# A minibinder interface on an Escherichia tail fiber assembly protein

The surface covered by the starting minibinder, a helical chain of 67 residues, fell into two regions of its target, an Escherichia tail fiber assembly protein. The larger was a patch of strands, loops and helices, rich in aromatic side chains and met mainly by binder helices 2 and 3. The other was a stretch near the target's C-terminus, met by helices 3 and 4. All structures and binding effects described here were inferred by computation, not observed.

Target sequence: MMKYLYVNNLAYPYELQSLYVEKGEWPEEKGVDIDEVIFREYFYDTPPEGKYRCVGEDGLPAWADIPPPTREEQIASAETKKQQLINQANEYINSKQWPGKAAIGRL

Starting binder sequence: MSREFFENREALRRRLIEMAEAYIRNARRNRFDPEQYRRLFAALYIPFVGLGLMDEEEFRELVRRAA

A model of the two together, with the target as the first chain:
């Protein structure tokens, strides 16, 4: 049965632990081990209506009510939120480019 | 060559795609600060690109599609 380390509301496959360690991205915090059954319920299957995954008090995944929107979120469109997530991903990806490329990206 | 060599990469890629889609869906429903986004994309980018399962352009497209 495949196992994952669950911590910071993320699941990390133990099969890939050495790769994460090599890149300095294996989590340092103590977490809990989850199996494929728990992973499928909380990460693959459709969440219950009006719920999102959070870290429970026992350190296992749990369902919580989606928080009401802030005033800023009420103004922002769904497309703006989508673009913000994409921009955060691009920021991460760009930080892993070759050193010479970084000077060009700042123009 | 073991029968698992080729099929293990396909199964791994599919599991990682499921993981990425679930992570991105949850991020849309939550309020992540920049550090949480960094951890999210580190968790996804490293196995996909580090194992050669997709290049950077394919990973950007996965994020764009799942967002």
């Amino acid at each position: 049965m495949m196992k994952y380390l669950y911590v910071n509301n993320l699941a990390y496959p133990y099969e890939l632990q050495s790769l994460y360690v090599e890149k300095g991205e294996w989590p340092e915090e103590k977490g809990v081990d989850i199996d494929e059954v728990i992973f499928r319920e909380y990460f693959y299957d459709t969440p219950p209506e009006g719920k999102y995954r959070c870290v429970g008090e026992d350190g296992l995944p749990a369902w919580a009510d989606i928080p009401p929107p802030t005033r800023e979120e009420q103004i922002a469109s769904a497309e703006t939120k989508k673009q913000q997530l994409i921009n955060q991903a691009n920021e991460y990806i760009n930080s892993k480019q070759w050193p010479g490329k970084a000077a060009i990206g700042r123009l | 060559m073991s029968r698992e060599f080729f099929e293990n990469r396909e199964a791994l890629r599919r599991r990682l795609i499921e993981m990425a889609e679930a992570y991105i869906r949850n991020a849309r429903r939550n309020r992540f600060d920049p550090e949480q986004y960094r951890r999210l994309f580190a968790a996804l980018y490293i196995p996909f690109v580090g194992l050669g399962l997709m290049d950077e352009e394919e990973f950007r497209e996965l994020v764009r599609r799942a967002a």

Each mutant was made from the incumbent, the best design up to that point, and compared with it. Edits always refer to the binder.

## The C-terminal stretch and the edges of the patch

Binding was first examined for R60E, and the prediction was a large loss relative to the incumbent. Arg60, in helix 4, had hydrogen-bonded to target Asn90 and Asn94 and lain against Ile93. Glutamate is shorter and cannot donate such bonds, a plausible cause, although the mutant yielded no reliable pose to inspect.

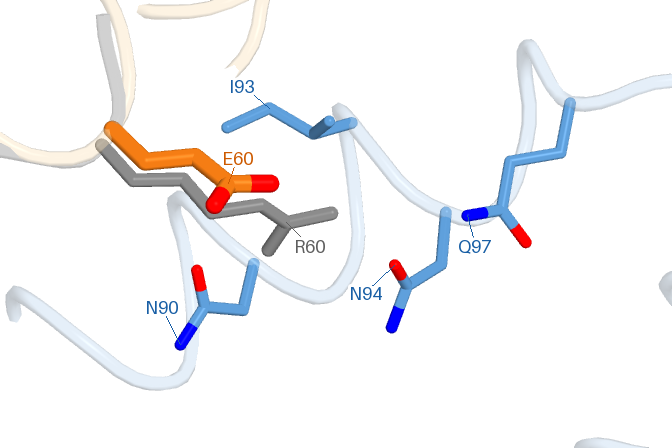
R60E, laid onto the earlier pose, near target Asn90, Ile93 and Asn94, with the old side chain gray, the new one orange and target residues blue. Throughout, dashed lines are the polar contacts of just the one model drawn; the text counts only contacts that most of the models share.

Given R31W and I46M, predicted binding dropped sharply. Arg31, in a loop, had formed a salt bridge with target Glu73, which tryptophan cannot make. Ile46, in helix 3, had nestled among target Leu19, Tyr20, Lys23 and Glu25, where flexible methionine might fit less snugly. The complex was too uncertain to show which mattered.

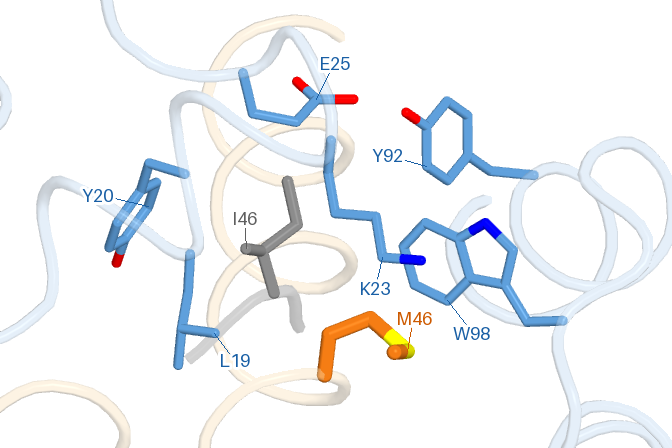
I46M beside target Leu19, Tyr20, Lys23 and Glu25.

Predicted affinity for F59Y went down steeply. Phe59, in helix 4, had rested against target Ile93. No dependable arrangement emerged, but the added hydroxyl may have been costly in nonpolar surroundings.

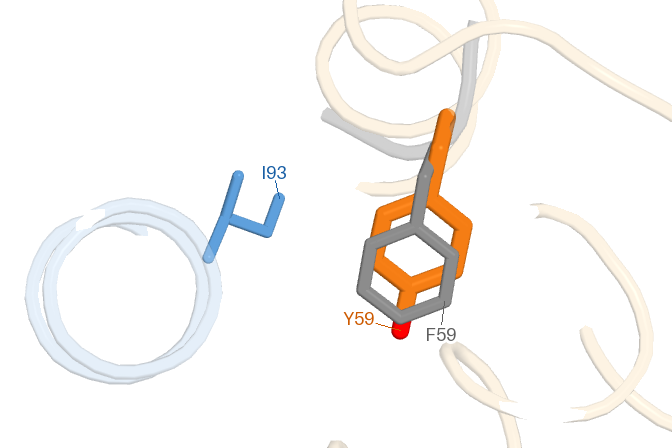
F59Y beside target Ile93.

Carrying E18D and Y45K, the modelled complex appeared less stable than the incumbent's. Glu18, in helix 2, had touched target Tyr44, while Tyr45, in helix 3, had met target Tyr92 and Ile93. One edit shortened a side chain and the other replaced a ring with a charge, but their effects were inseparable and the placement remained unsettled.

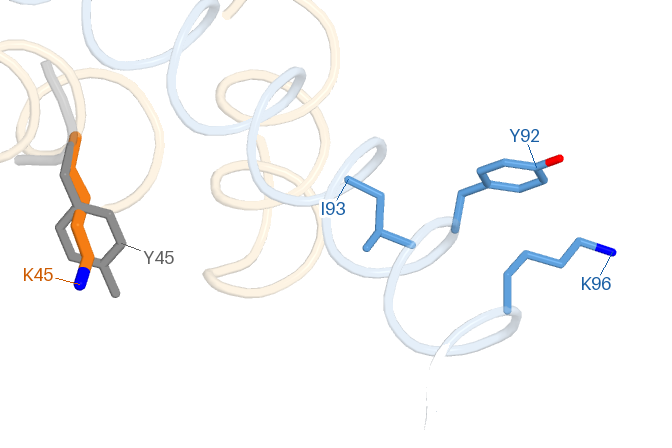
Y45K near target Tyr92, Ile93 and Lys96.

For A42K with R60D, the computed result was a loss, again without a trustworthy pose. Ala42, in helix 3, had sat against target Glu25 and Tyr92, perhaps leaving little room for lysine. Aspartate at 60, like glutamate, could not reproduce arginine's hydrogen bonds.

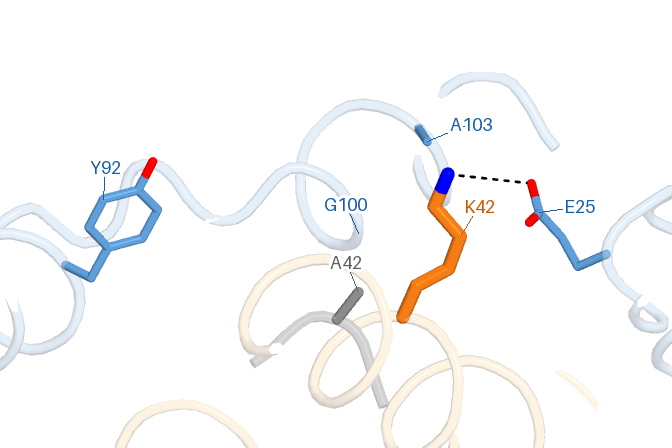
A42K near target Glu25 and Tyr92.

## Helix packing and the patch around Tyr12

With L16V, predicted binding dropped. Binder Leu16, in helix 2, had made no lasting target contact, and the mutant could not be placed with confidence, so contacts offered no explanation. Valine's weaker preference for helices may have contributed.

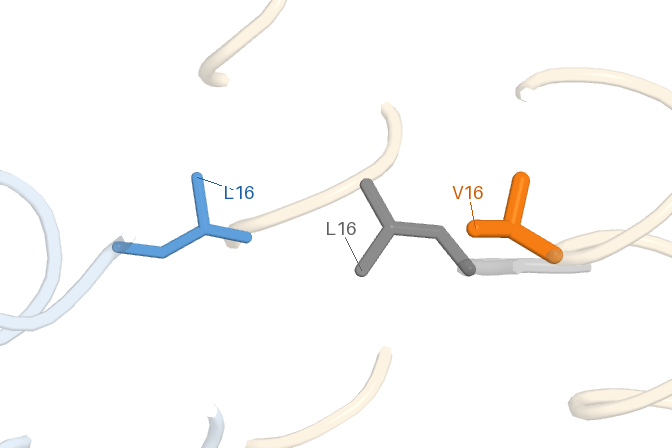
Binder edit L16V with the target's own Leu16.

Computed affinity for R39Y went down. Arg39, in helix 3, had touched target Asn8 and formed a salt bridge with Glu29. The new pose was uncertain, but neutral tyrosine could not have kept that charge pairing.

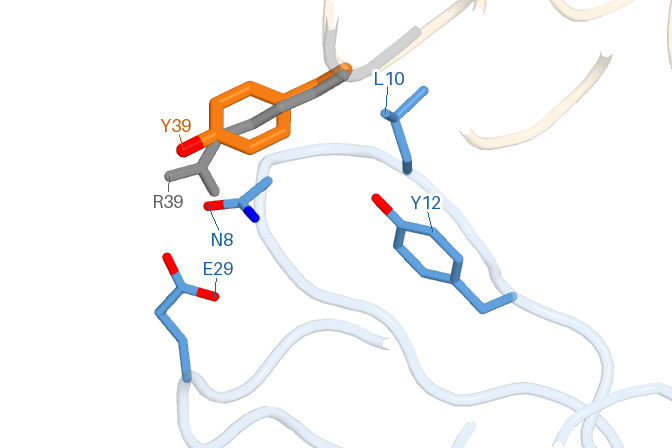
R39Y near target Asn8, Leu10, Tyr12 and Glu29.

Carrying L62F, the modelled complex appeared more stable, and this mutant became the incumbent. Neither leucine nor phenylalanine at this helix 4 position touched the target consistently. The gain was therefore unexplained by contacts, though better packing within the binder was possible.

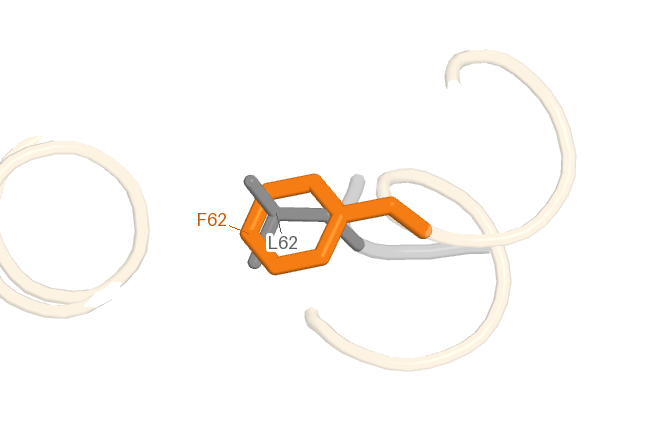
L62F, with no target residue close enough to be drawn.

A42K was then examined alone, and the prediction was a large loss against the new incumbent, with no well-defined pose. Although lysine could in principle pair with target Glu25, the result suggested that the space alanine occupied between Glu25 and Tyr92 was too tight for it.

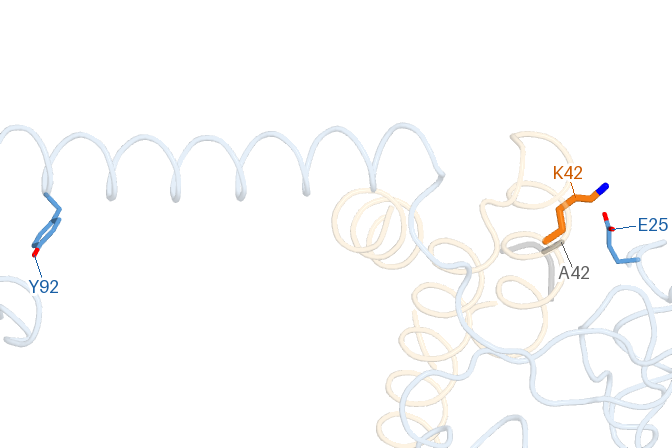
A42K beside target Glu25 and Tyr92.

Given N30M and A43F, predicted binding rose greatly, and both edits were carried forward. Methionine at 30, in helix 2, kept asparagine's contact with target Tyr52. In helix 3, Ala43 had touched target Tyr12 and made a backbone hydrogen bond to Tyr20. Binder Phe43 retained both and also lay against target Leu10, Ala11 and Tyr20. Filling this largely hydrophobic site was a plausible source of the gain, although the edits were not tested separately. Elsewhere, binder Arg38 and Phe41 left target Tyr92, while helix 4 gained contacts with Lys82 and Ile86.

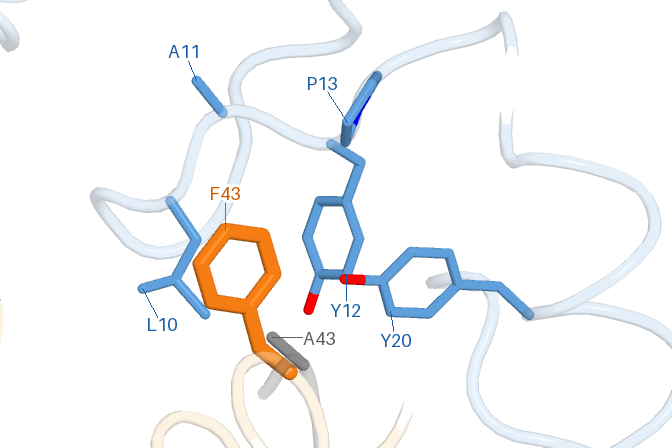
A43F among target Leu10, Ala11, Tyr12 and Tyr20.

## The Tyr52–Arg53 strand and neighbouring sites

Predicted affinity for the mutant combining M30N, F41Y, Y45K and E56D went up, making it the incumbent. The restored Asn30 still touched target Tyr52 and now hydrogen-bonded to the backbone of Arg53, which methionine's side chain could not do. The other edited positions lost their hold on the C-terminal stretch: 41 on target Leu85, Gln88 and Ala89, 45 on Tyr92, Ile93 and Trp98, and 56, in helix 4, on Ile93. The binder shifted, bringing its Phe6 and Pro47 against target Leu16. No single edit could be credited, but Y45K, earlier part of a losing pair, was evidently tolerable here.

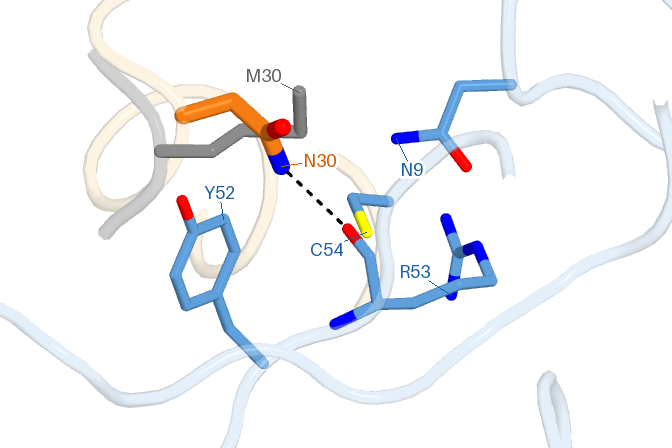
M30N near target Tyr52, Arg53 and Cys54.

Carrying A42L and F43W, the modelled complex appeared far less stable. Leucine only grazed target Glu25, against which alanine had sat closely, while tryptophan kept the same partners as phenylalanine. Binder Asn26 lost target Arg53, and binder Arg15 lost target Tyr44, suggesting that added bulk on helix 3 disturbed the seating of helix 2.

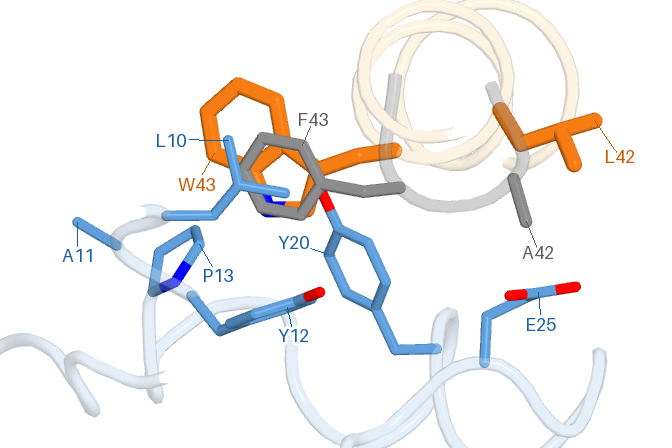
F43W and A42L near target Leu10, Tyr12, Tyr20 and Glu25.

For S2M, Y23L, N26E and R31V together, the computed result was a large loss. In helix 2, Leu23 kept tyrosine's contact with target Phe43 but lost Leu10 and the hydrogen bond to the Ala11 backbone. Glu26 exchanged asparagine's bond to the target Arg53 backbone for a salt bridge with that residue. Val31 gave up target Glu73, and position 2 lost a marginal contact with target Glu15. Binder Asn30 and Arg39 also lost polar links, so the new salt bridge apparently could not compensate.

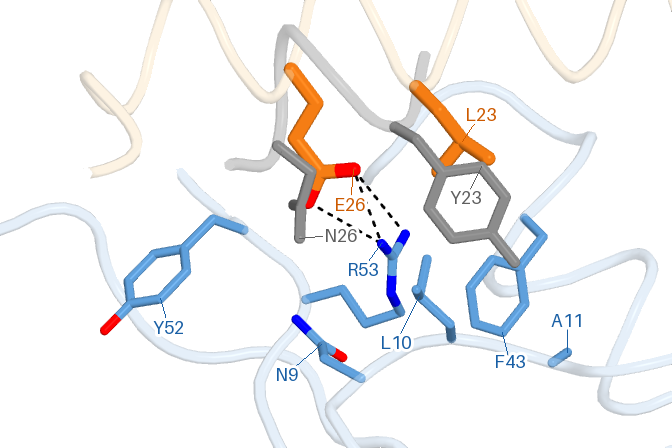
Y23L and N26E near target Leu10, Ala11, Phe43 and Arg53.

With F32L and F43I, predicted binding dropped sharply. Loop position 32 only brushed target Asn9 in either form. Isoleucine at 43 kept target Leu10, Tyr12 and Tyr20 but missed Ala11. The pose shifted, and despite some new contacts, binder Tyr23 lost target Leu10 and Asn26 lost its bond to Arg53. A branched side chain may have filled the site less well than a flat ring.

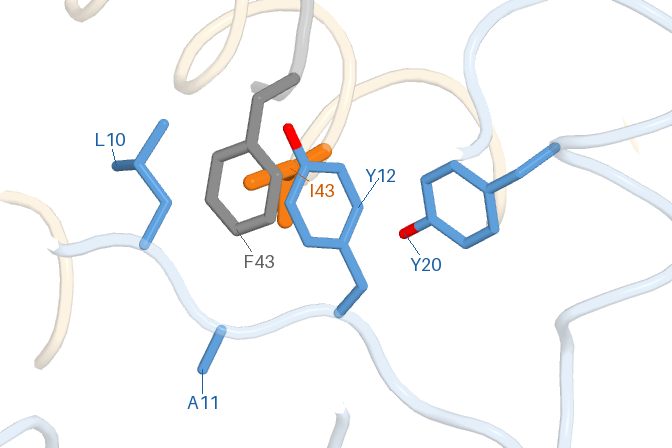
F43I among target Leu10, Ala11, Tyr12 and Tyr20.

Computed affinity for L40A with I46M went down steeply, and no credible pose was obtained. Leu40, in helix 3, had scarcely reached target Leu10, though it may have supported the binder's fold. Ile46 had still occupied the site at target Leu19 and Tyr20. Methionine there had now accompanied two large losses, but had never been tested alone.

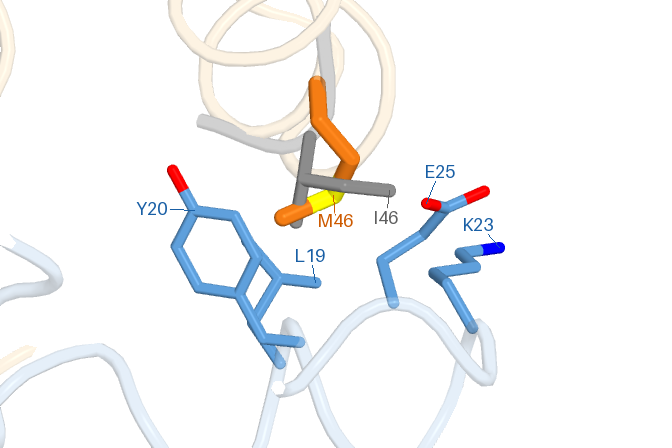
I46M near target Leu19, Tyr20, Lys23 and Glu25.

## The binder's N-terminus and helix 2

Carrying M1F, F6Y, N30D and R38H, the modelled complex appeared much less stable. Position 1 lost its backbone hydrogen bond to target Glu15, position 6, in helix 1, lost Glu15 and Leu16, and position 38 lost a faint contact with Glu25. Asp30 stayed against target Tyr52 but lost the bond to the Arg53 backbone, consistent with its lack of a side-chain donor. The binder also shifted, and its Arg39 parted from target Glu29, leaving the cause unresolved.

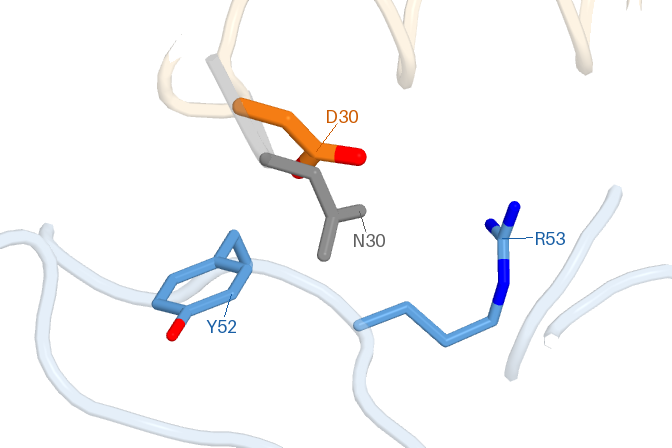
N30D near target Tyr52 and Arg53, with the old binder laid onto the new pose.

Binding was next examined for Y23R, and the prediction was a large loss. Tyr23 had lain against target Leu10 and Phe43 while hydrogen-bonding to the Ala11 backbone. The mutant had no convincing pose, but arginine, like leucine before it, presumably could not substitute for a ring tipped with a hydroxyl.

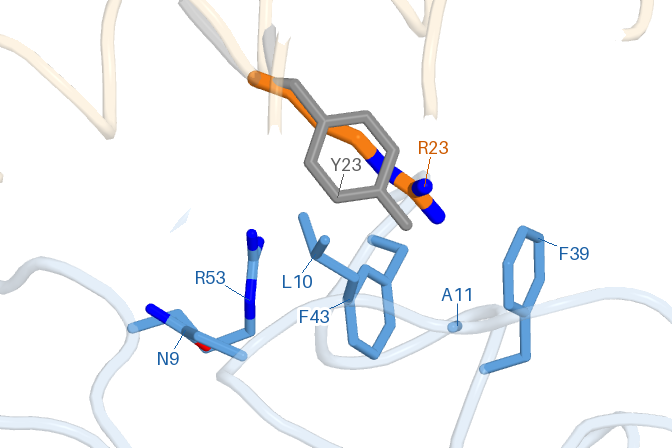
Y23R, laid onto the earlier pose, near target Leu10, Ala11, Phe39 and Phe43.

Given R15L, predicted binding stayed about level, and the incumbent was retained. Leucine touched target Tyr44 as arginine had, suggesting that this helix 2 contact needed a carbon chain more than a charge. Binder Phe6 lost target Leu16 without evident cost.

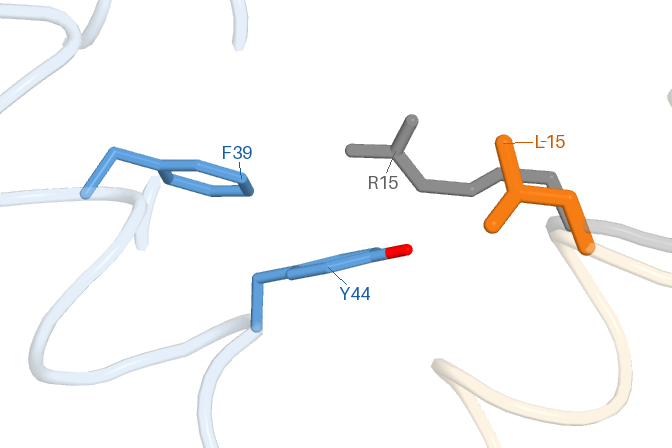
R15L near target Phe39 and Tyr44.

## The overall best design and the target's preferences

The best design carried F41Y, A43F, Y45K, E56D and L62F, with Asn30 restored. It was predicted to bind far better than the starting binder, through a confidently modelled interface.

Final binder sequence: MSREFFENREALRRRLIEMAEAYIRNARRNRFDPEQYRRLYAFLKIPFVGLGLMDDEEFREFVRRAA

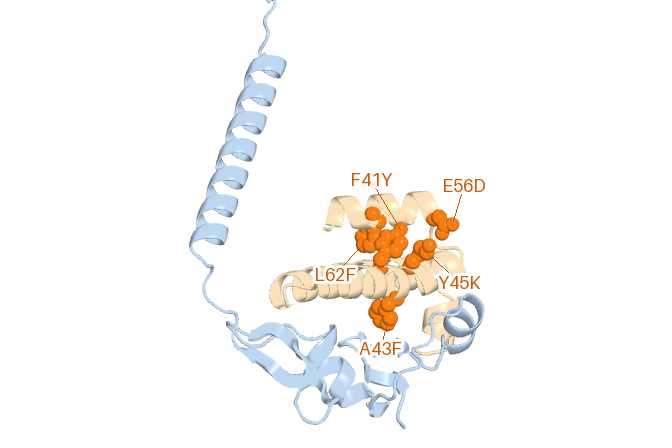
The final complex, with the target pale blue, the binder pale orange and side chains differing from the start as orange spheres.

The predictions favored a binder centred on the aromatic patch, with no steady final contacts to the C-terminal stretch. The preferred core had phenylalanine at binder position 43, against target Leu10, Ala11, Tyr12 and Tyr20, and tyrosine at 23, joining ring contact to a backbone hydrogen bond. Hydrophobic Met19, Ile46, Pro47 and Leu51 completed it. Around this core, the best model had asparagines at 26 and 30 bonding to the target Arg53 backbone, and arginines at 31 and 39 pairing with target Glu73 and Glu29. Position 42 fared best small, position 62 favored phenylalanine over leucine, and position 15 accepted arginine or leucine.

Single edits argued against lysine at 42, arginine at 23, tyrosine at 39 and valine at 16, and, in the starting pose, against glutamate at 60 and tyrosine at 59. Tryptophan or isoleucine at 43, methionine at 46 and acidic residues at 26 or 30 were disfavored less certainly, because the predictions tested them only alongside other edits.